The target is an exosome subunit from unclassified Candidatus Bathyarchaeota, possibly just one domain of it.

Target sequence: MGKVPIAYIEIGVFAHATEDEEKVLEAARSLIPKEHLENVTFKKRRLKGDYGNPITFFKTKIRDIQVIEGIVENLSLNLSQDDKERVLREFDLRLDKGSLYIRLDKQLALKKNLRLCRSDPLHVKIRFKAKKAQKVAEICRQVGIIP

Starting minibinder sequence: SIAEKLLELMKEELKNLKHPTEYAEEIEKEFEEVVNKPGLSNQEVYDRFMVILLKFYRKGELDEIDFQKLIDAIEEFEEKNQ

A model of the two together, with the target as the first chain:
Amino acid sequence: MGKVPIAYIEIGVFAHATEDEEKVLEAARSLIPKEHLENVTFKKRRLKGDYGNPITFFKTKIRDIQVIEGIVENLSLNLSQDDKERVLREFDLRLDKGSLYIRLDKQLALKKNLRLCRSDPLHVKIRFKAKKAQKVAEICRQVGIIP
Amino acid sequence: SIAEKLLELMKEELKNLKHPTEYAEEIEKEFEEVVNKPGLSNQEVYDRFMVILLKFYRKGELDEIDFQKLIDAIEEFEEKNQ
Repeated sequence: MGKVPIAYIEIGVFAHATEDEEKVLEAARSLIPKEHLENVTFKKRRLKGDYGNPITFFKTKIRDIQVIEGIVENLSLNLSQDDKERVLREFDLRLDKGSLYIRLDKQLALKKNLRLCRSDPLHVKIRFKAKKAQKVAEICRQVGIIP
Repeated sequence: SIAEKLLELMKEELKNLKHPTEYAEEIEKEFEEVVNKPGLSNQEVYDRFMVILLKFYRKGELDEIDFQKLIDAIEEFEEKNQ
């Protein structure tokens, strides 16, 4: 696959007070090819919930095309066919003006198992250079994240 | 104030959600309570707005895309006002 028409990828995750925040960060880092990790920095924000319980928010924005291509290849290789079909089935719900939103299980990601998840996920935003849904879908098929 | 400007931004963003929520007024009310609370630093206001958004998102009362767009808007506002 040549240079993909993606402007950037954002990866975000919340770590709650009962969780090991380094393991939660590692789940988010697991989406990034190992050879590129030294070039990716997650910003960290410490928040306080309604009862003062700590919540940590990790977020990175990736513009490096080689890292982007590696993340997309990881998704293409490791999302199940059922999950790719679900992304396609829900495409209009996950797409906003050229940004596709994918939620992944953060516990399974630590085990190198990528599965779609609704509860307490890794948040993945893919900003495509195209804005029209049909064009974005064509790119997603070419890179292998939908059927 | 900075807090009042952020509140106005959030009210505008809540009118333009991709997936409108019946809880928009409740979200605005919680933001207003933060703005009206004396003694908060700007950083504390940003953080509390994010926690409010996270609460509604986790209850299924705010869609994932809109949650992330609102978080992004707060971060952009924060950057412009430092």

All structures here are computer models, so every effect on binding is a prediction rather than a measurement.

What does the replacement Glu64Asp do to the starting binder, whose Glu64 rests against target Arg103 and hydrogen-bonds to target His123?

It is predicted to be neutral, so the starting binder remains the parent sequence, against which each design is compared. Asp64 keeps both interactions and forms a salt bridge with Arg103. The shorter acid apparently fits, but the ion pair brings no net gain.

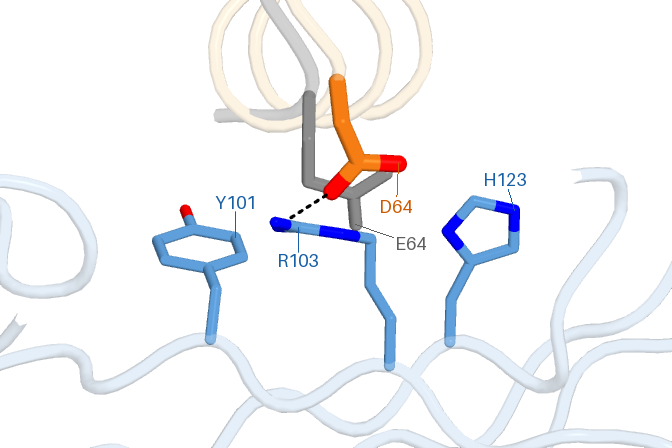
Glu64Asp near target Tyr101, Arg103 and His123, with the old side chain in gray, the new one in orange and target residues in blue. Only one of the repeated predictions is pictured each time, with dashes for its possible hydrogen bonds; a bond that most other predictions lack is treated as absent in the text.

What happens with Ile65Arg and Glu78Pro together, when binder Ile65 lies against target Arg94, Asp96 and Tyr101, and binder Glu78 forms a salt bridge with target Arg45?

The predicted effect is strongly negative, and neither is kept. Arg65 hydrogen-bonds to the backbone of target Asp92 and Leu95, while binder Lys18 loses its own bond to Leu95, suggesting competition. Pro78 gives up the salt bridge and may also distort its helix. Either replacement could be responsible.

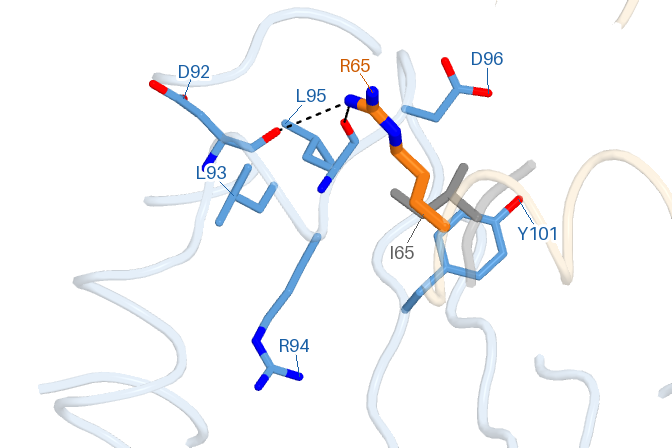
Ile65Arg beside target Asp92, Arg94, Leu95, Asp96 and Tyr101.

How does a design with Lys55Leu and Glu64Ser fare, given that binder Lys55 only grazes target Asp50, while Glu64 meets target Arg103 and His123?

The pair is computed to make no real difference, and the parent sequence stands. Leu55 has no lasting contact with the target. Ser64 leaves His123 but hydrogen-bonds to Arg103, so a small polar group may be an adequate substitute for the acid.

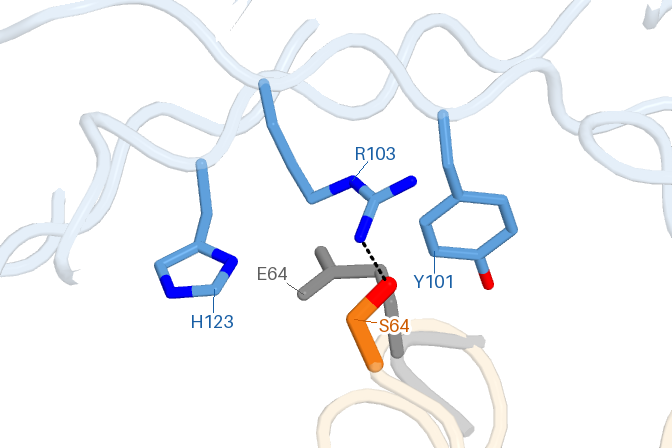
Glu64Ser with target Tyr101, Arg103 and His123.

What follows from His19Arg and Glu78Ala, where binder His19 brushes target Leu93 and binder Glu78 pairs with target Arg45?

This design is computed to be unfavorable and is set aside. Arg19 stays as marginal as the histidine, Ala78 no longer engages the target, and binder Lys18 slips off target Asp96. The missing salt bridge is a likely cause, although this design cannot separate the two replacements.

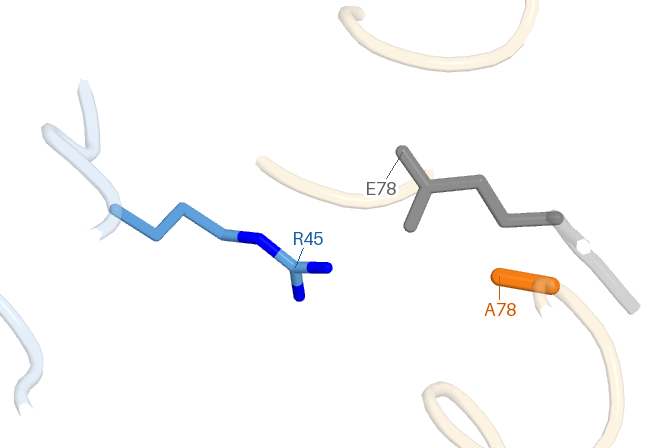
Glu78Ala and target Arg45.

Binder Lys69 leans on target Asp96 and forms a salt bridge with it. What does Lys69Arg change?

The predicted effect is negligible, and lysine stays. Arg69 preserves the salt bridge but brings its positive charge close to target Lys97. Either basic side chain seems able to serve Asp96, with any advantage of arginine perhaps canceled by that repulsion.

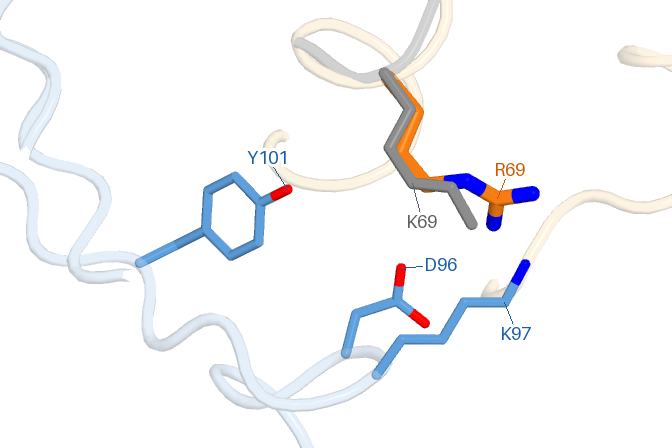
Lys69Arg among target Asp96, Lys97 and Tyr101.

Binder Asp72 forms salt bridges with target Lys59 and Lys125 and sits near the like-charged target Glu10. What is the effect of Asp72Tyr?

The replacement is predicted to be deleterious and is dropped. Tyr72 lies against the same target residues, but without a charge it cannot form the salt bridges. Attraction to the lysines probably matters more than relief from Glu10.

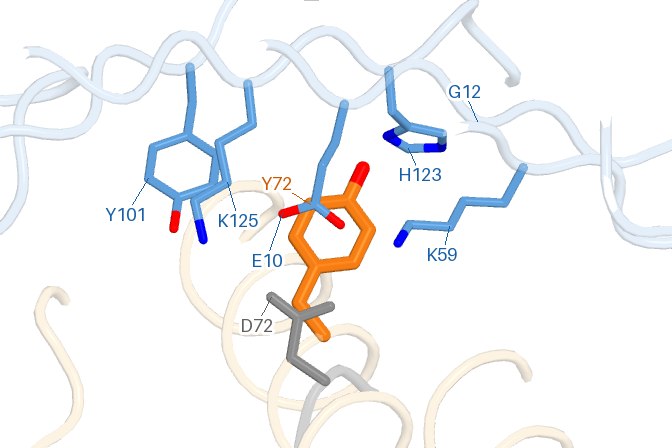
Asp72Tyr with target Glu10, Lys59 and Lys125 among its neighbors.

What comes of Arg58Lys, at a binder position that rests on target His16 and hydrogen-bonds to it?

It is predicted to be neutral, leaving the parent sequence as it is. Lys58 hardly reaches His16, while binder Glu64 gains a salt bridge with target Arg103. The His16 interaction may contribute little, or the gain elsewhere may mask its loss.

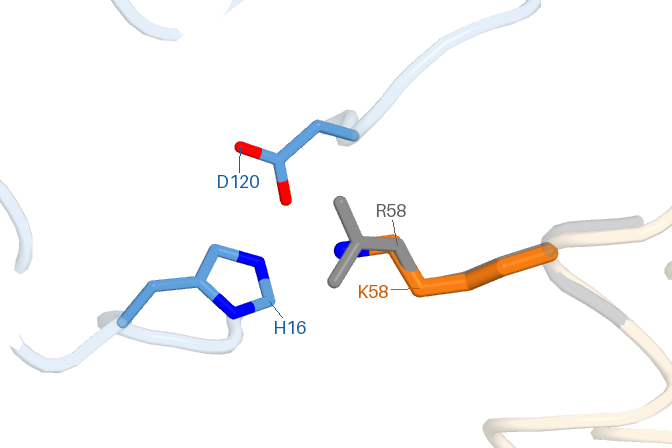
Arg58Lys near target His16 and Asp120.

How do Phe67Trp and Glu75Ser act together, when binder Phe67 sits against target Phe14 and binder Glu75 forms a salt bridge with target Lys59?

They are computed to be highly unfavorable, and both are discarded. Trp67 keeps Phe14 and extends to target His123, whereas Ser75 only skims Lys59. The larger ring may crowd the interface, or serine may be too small to cover the lysine, but their shares are unresolved.

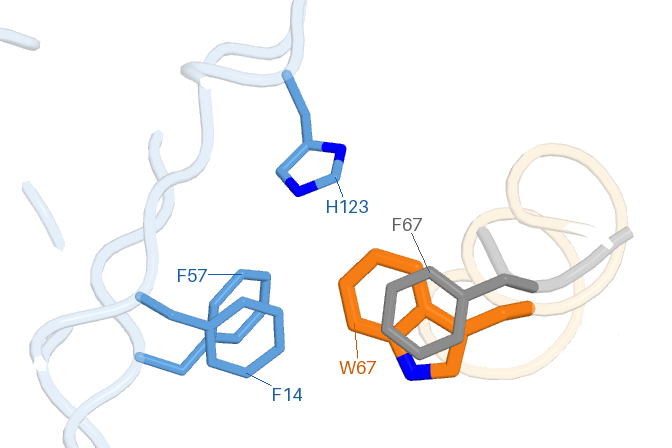
Phe67Trp with target Phe14, Phe57 and His123.

Binder Leu54 nestles against target Phe14 and Ile55. What does the model make of Leu54Phe?

The predicted effect is negative, so leucine remains. Phe54 retains these contacts and adds target His16, but binder Tyr57 loses touch with target His123. This hydrophobic patch appears to suit the size and shape of leucine, and a rigid ring may displace its neighbors.

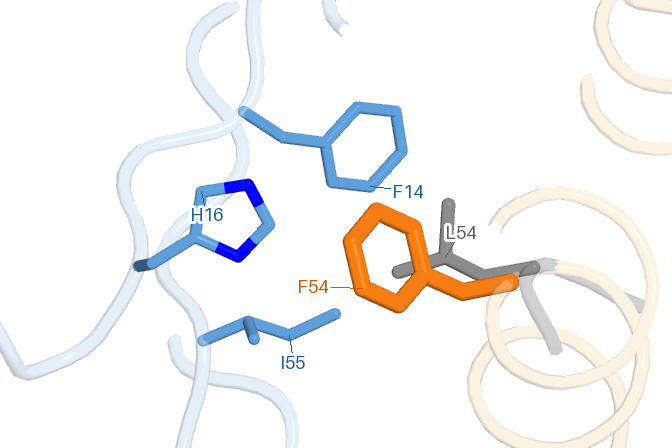
Leu54Phe against target Phe14, His16 and Ile55.

What about Glu64Leu, in place of the binder glutamate that touches target Arg103 and hydrogen-bonds to target His123?

This replacement is computed to be unfavorable and is not adopted. Leu64 contacts both residues but can hydrogen-bond to neither, and binder Lys18 moves off target Asp96. Since aspartate and serine are tolerated here, the likely problem is a nonpolar group pressed against polar partners.

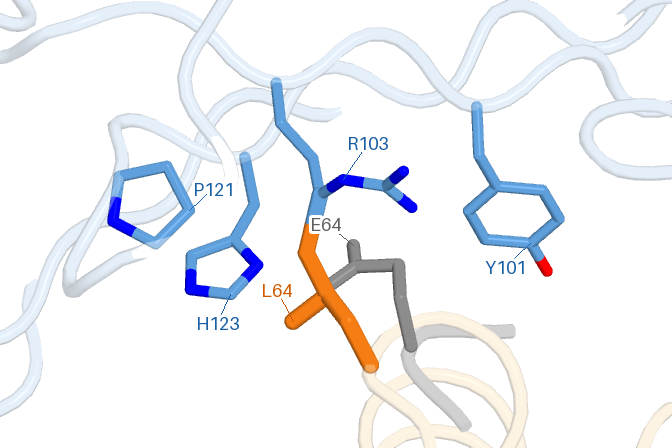
Glu64Leu amid target Tyr101, Arg103, Pro121 and His123.

What results from combining Tyr46Ile with Glu64Ser, where binder Tyr46 makes only glancing contact with target Arg45, and Glu64 engages target Arg103 and His123?

The combination is predicted to be neutral and is not carried forward. Ile46 remains peripheral, and Ser64 touches Arg103 without a hydrogen bond this time. Binder His19 picks up a bond to the backbone of target Leu93. The bond to His123 thus seems dispensable, at least when the side chain is small and polar.

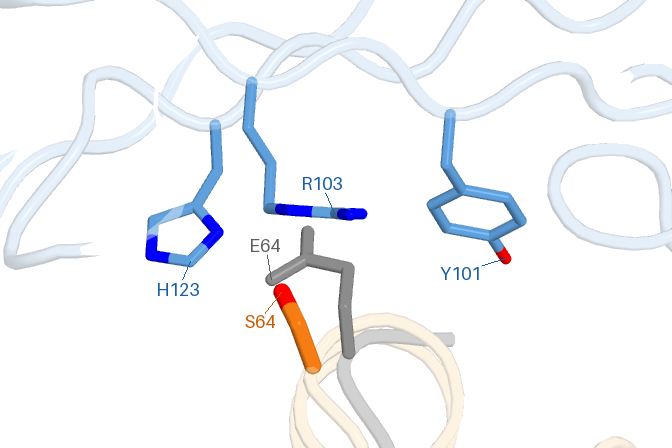
Glu64Ser beside target Tyr101, Arg103 and His123.

How does Glu64Asn compare with the binder's glutamate, which lies along target Arg103 and hydrogen-bonds to target His123?

The predicted effect is positive, and this design becomes the parent sequence. Asn64 preserves both interactions. Binder Tyr57 gains a hydrogen bond to Arg103, although binder Lys18 loses one to the backbone of target Asp92. A compact, uncharged amide may satisfy His123 while leaving Arg103 free to meet the tyrosine.

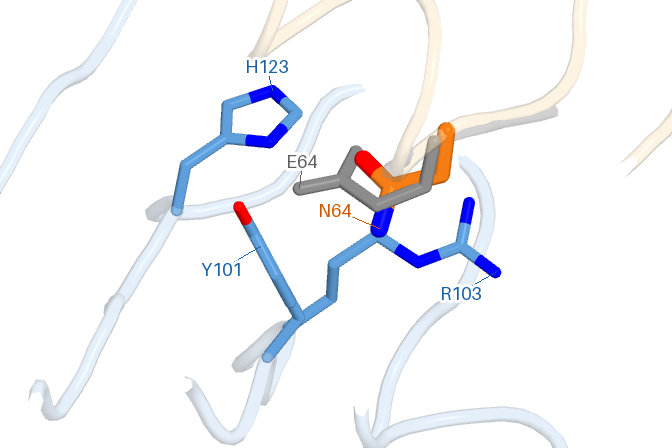
Glu64Asn with target Tyr101, Arg103 and His123.

With Asn64 in place, what does Glu78Ala alone do to a binder whose Glu78 forms a salt bridge with target Arg45?

It is predicted to be deleterious, and the glutamate is retained. Ala78 makes no stable target contact, and binder Tyr57 loses its bond to target Arg103. New contacts from binder Lys18 and His19 evidently do not compensate. As a single replacement, this supports the value of an acid facing Arg45.

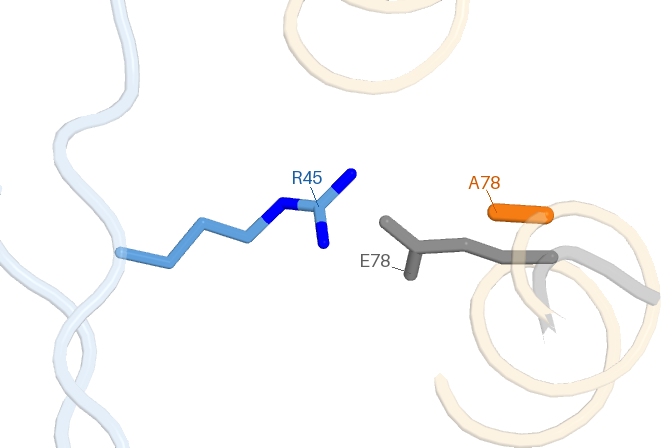
Glu78Ala opposite target Arg45.

Binder Ile71 rests on the ring of target Phe57. What is the consequence of Ile71Glu?

The model computes it to be unfavorable, so isoleucine stays. Glu71 still touches Phe57 and adds a salt bridge with target Lys59, but binder Asp47 and Val51 lose contacts along target residues 47 to 49. Placing a charge against an aromatic face probably costs more than it returns, especially as binder Asp72 and Glu75 already serve that lysine.

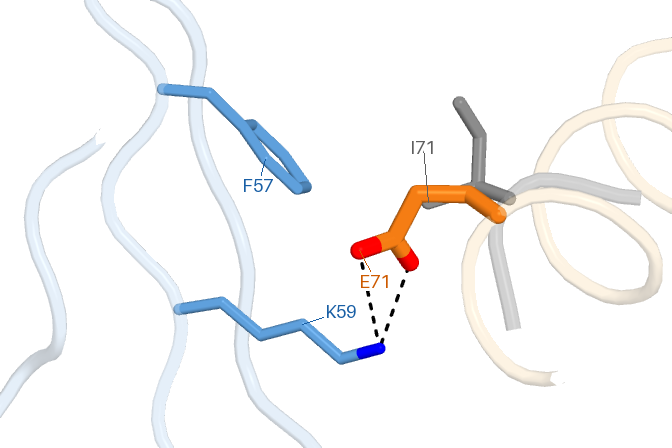
Ile71Glu near target Phe57 and Lys59.

What happens under Asp47Glu and Leu54Asp, given that binder Asp47 pairs with target Arg45 and touches target Leu47, while binder Leu54 covers target Phe14 and Ile55?

The predicted effect is sharply negative, and the parent sequence is unchanged. Glu47 touches the same residues without the salt bridge. Asp54 hydrogen-bonds to target His16 but abandons Ile55, and binder Tyr57 and Gln68 lose hydrogen bonds. An acid on the hydrophobic patch is a plausible cause, though neither replacement is isolated.

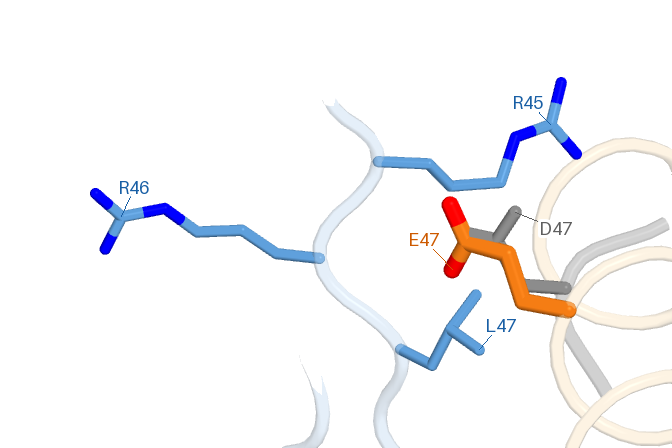
Asp47Glu alongside target Arg45, Arg46 and Leu47.

What happens under Asp47Asn and Met50Ile, given that binder Asp47 pairs with target Arg45 and touches target Leu47, while binder Met50 lies against that same arginine?

Together they are predicted to be beneficial, and both join Asn64 in the parent sequence. Asn47 exchanges the salt bridge for a hydrogen bond and stays on Leu47, while Ile50 keeps the contact with Arg45. Binder Glu75 now also forms a salt bridge with Arg45. The arginine may be better placed among its partners, but neither replacement can be credited alone.

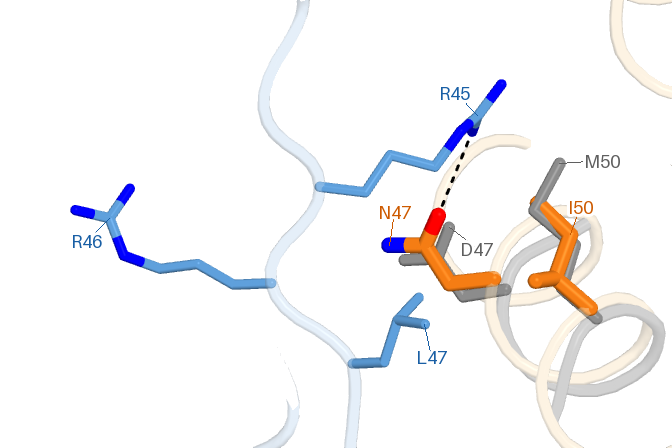
Asp47Asn and Met50Ile with target Arg45, Arg46 and Leu47.

Binder Glu78 now forms salt bridges with both target Lys43 and Arg45. How does Glu78Lys play out?

It is computed to be very unfavorable and is rejected. Lys78 forfeits the salt bridges and sets a positive charge near Arg45, while binder Tyr57 loses its bond to target Arg103. Turning attraction into repulsion likely explains why the predicted penalty is larger than that for alanine.

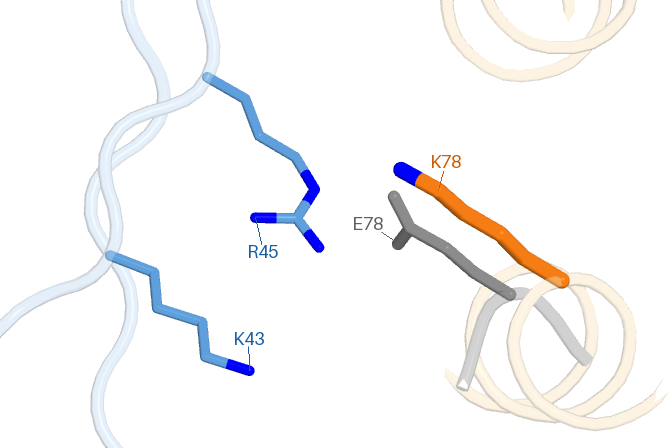
Glu78Lys facing target Lys43 and Arg45.

What does Asn64Leu do, where the binder's asparagine touches target Arg103 and hydrogen-bonds to target His123?

The replacement is predicted to be strongly deleterious, so Asn64 stays. Leu64 touches both residues, but the hydrogen bond to His123 disappears, as does the one between binder Tyr57 and Arg103. Because leucine and asparagine are similar in size, the comparison again points to polarity as what this site needs.

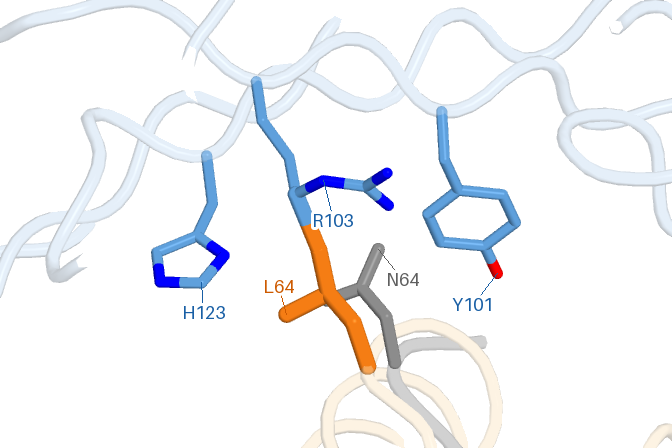
Asn64Leu near target Tyr101, Arg103 and His123.

How does the binder respond to Val51Phe and Glu75Leu, when its Val51 contacts target Leu47 and Lys48, and its Glu75 lies along target Lys59 and forms salt bridges with that residue and target Arg45?

The predicted effect is essentially nil, and neither is taken up. Phe51 extends its contacts to target Gly49. Leu75 loses the salt bridges but still covers Lys59, and binder Arg58 gains a salt bridge with target Asp120. Gains may offset losses, or the charge at position 75 may be dispensable if the side chain is large enough.

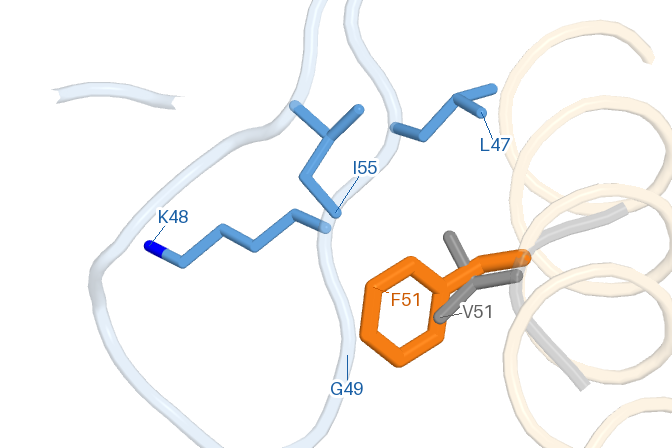
Val51Phe with target Leu47, Lys48, Gly49 and Ile55.

The best design overall carries Asp47Asn, Met50Ile and Glu64Asn. Its predicted binding is much more favorable than that of the starting binder, and its interface is modeled with confidence.

Final binder sequence: SIAEKLLELMKEELKNLKHPTEYAEEIEKEFEEVVNKPGLSNQEVYNRFIVILLKFYRKGELDNIDFQKLIDAIEEFEEKNQ

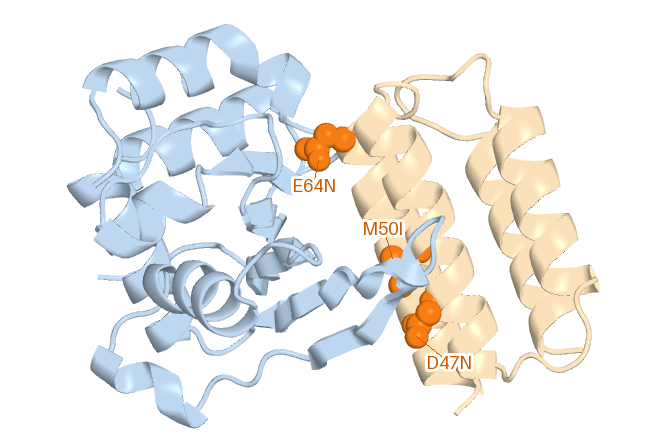
The final complex, with the target in pale blue, the binder in pale orange and the side chains that differ from the start as orange spheres.

What, then, does this target want from a binder?

The predictions favor a hydrophobic center, supplied by the binder's third and fourth helices, on the target's strands. Binder Leu54 covers target Phe14 and Ile55, Phe67 meets Phe14, Ile71 rests on Phe57, and Val51 lies against Leu47. Around this center they favor acids facing the target's basic residues, with binder Glu78 at Lys43 and Arg45, and binder Asp72 at Lys59 and Lys125. Binder Glu75 adds to this network, though its charge looks less essential.

At binder position 64 they favor a polar side chain, with asparagine the best of those tried, next to target Arg103 and His123, where binder Tyr57 and Gln68 also make contact. Binder Asn47 and Ile50 are favored as a pair at target Arg45. Near target Asp96, the model retains binder Lys18 and Ile65 and accepts either lysine or arginine at position 69.

The predictions argue against removing or reversing the charge at binder position 78, and against tyrosine at 72, leucine at 64, an acid at 71 and phenylalanine at 54. Designs with an acid at 54, arginine at 65 or tryptophan at 67 also fare poorly, though each includes a second replacement. Extra contacts or a new salt bridge do not by themselves improve predicted binding, which appears to depend more on matching each side chain's size and polarity to the surface it faces.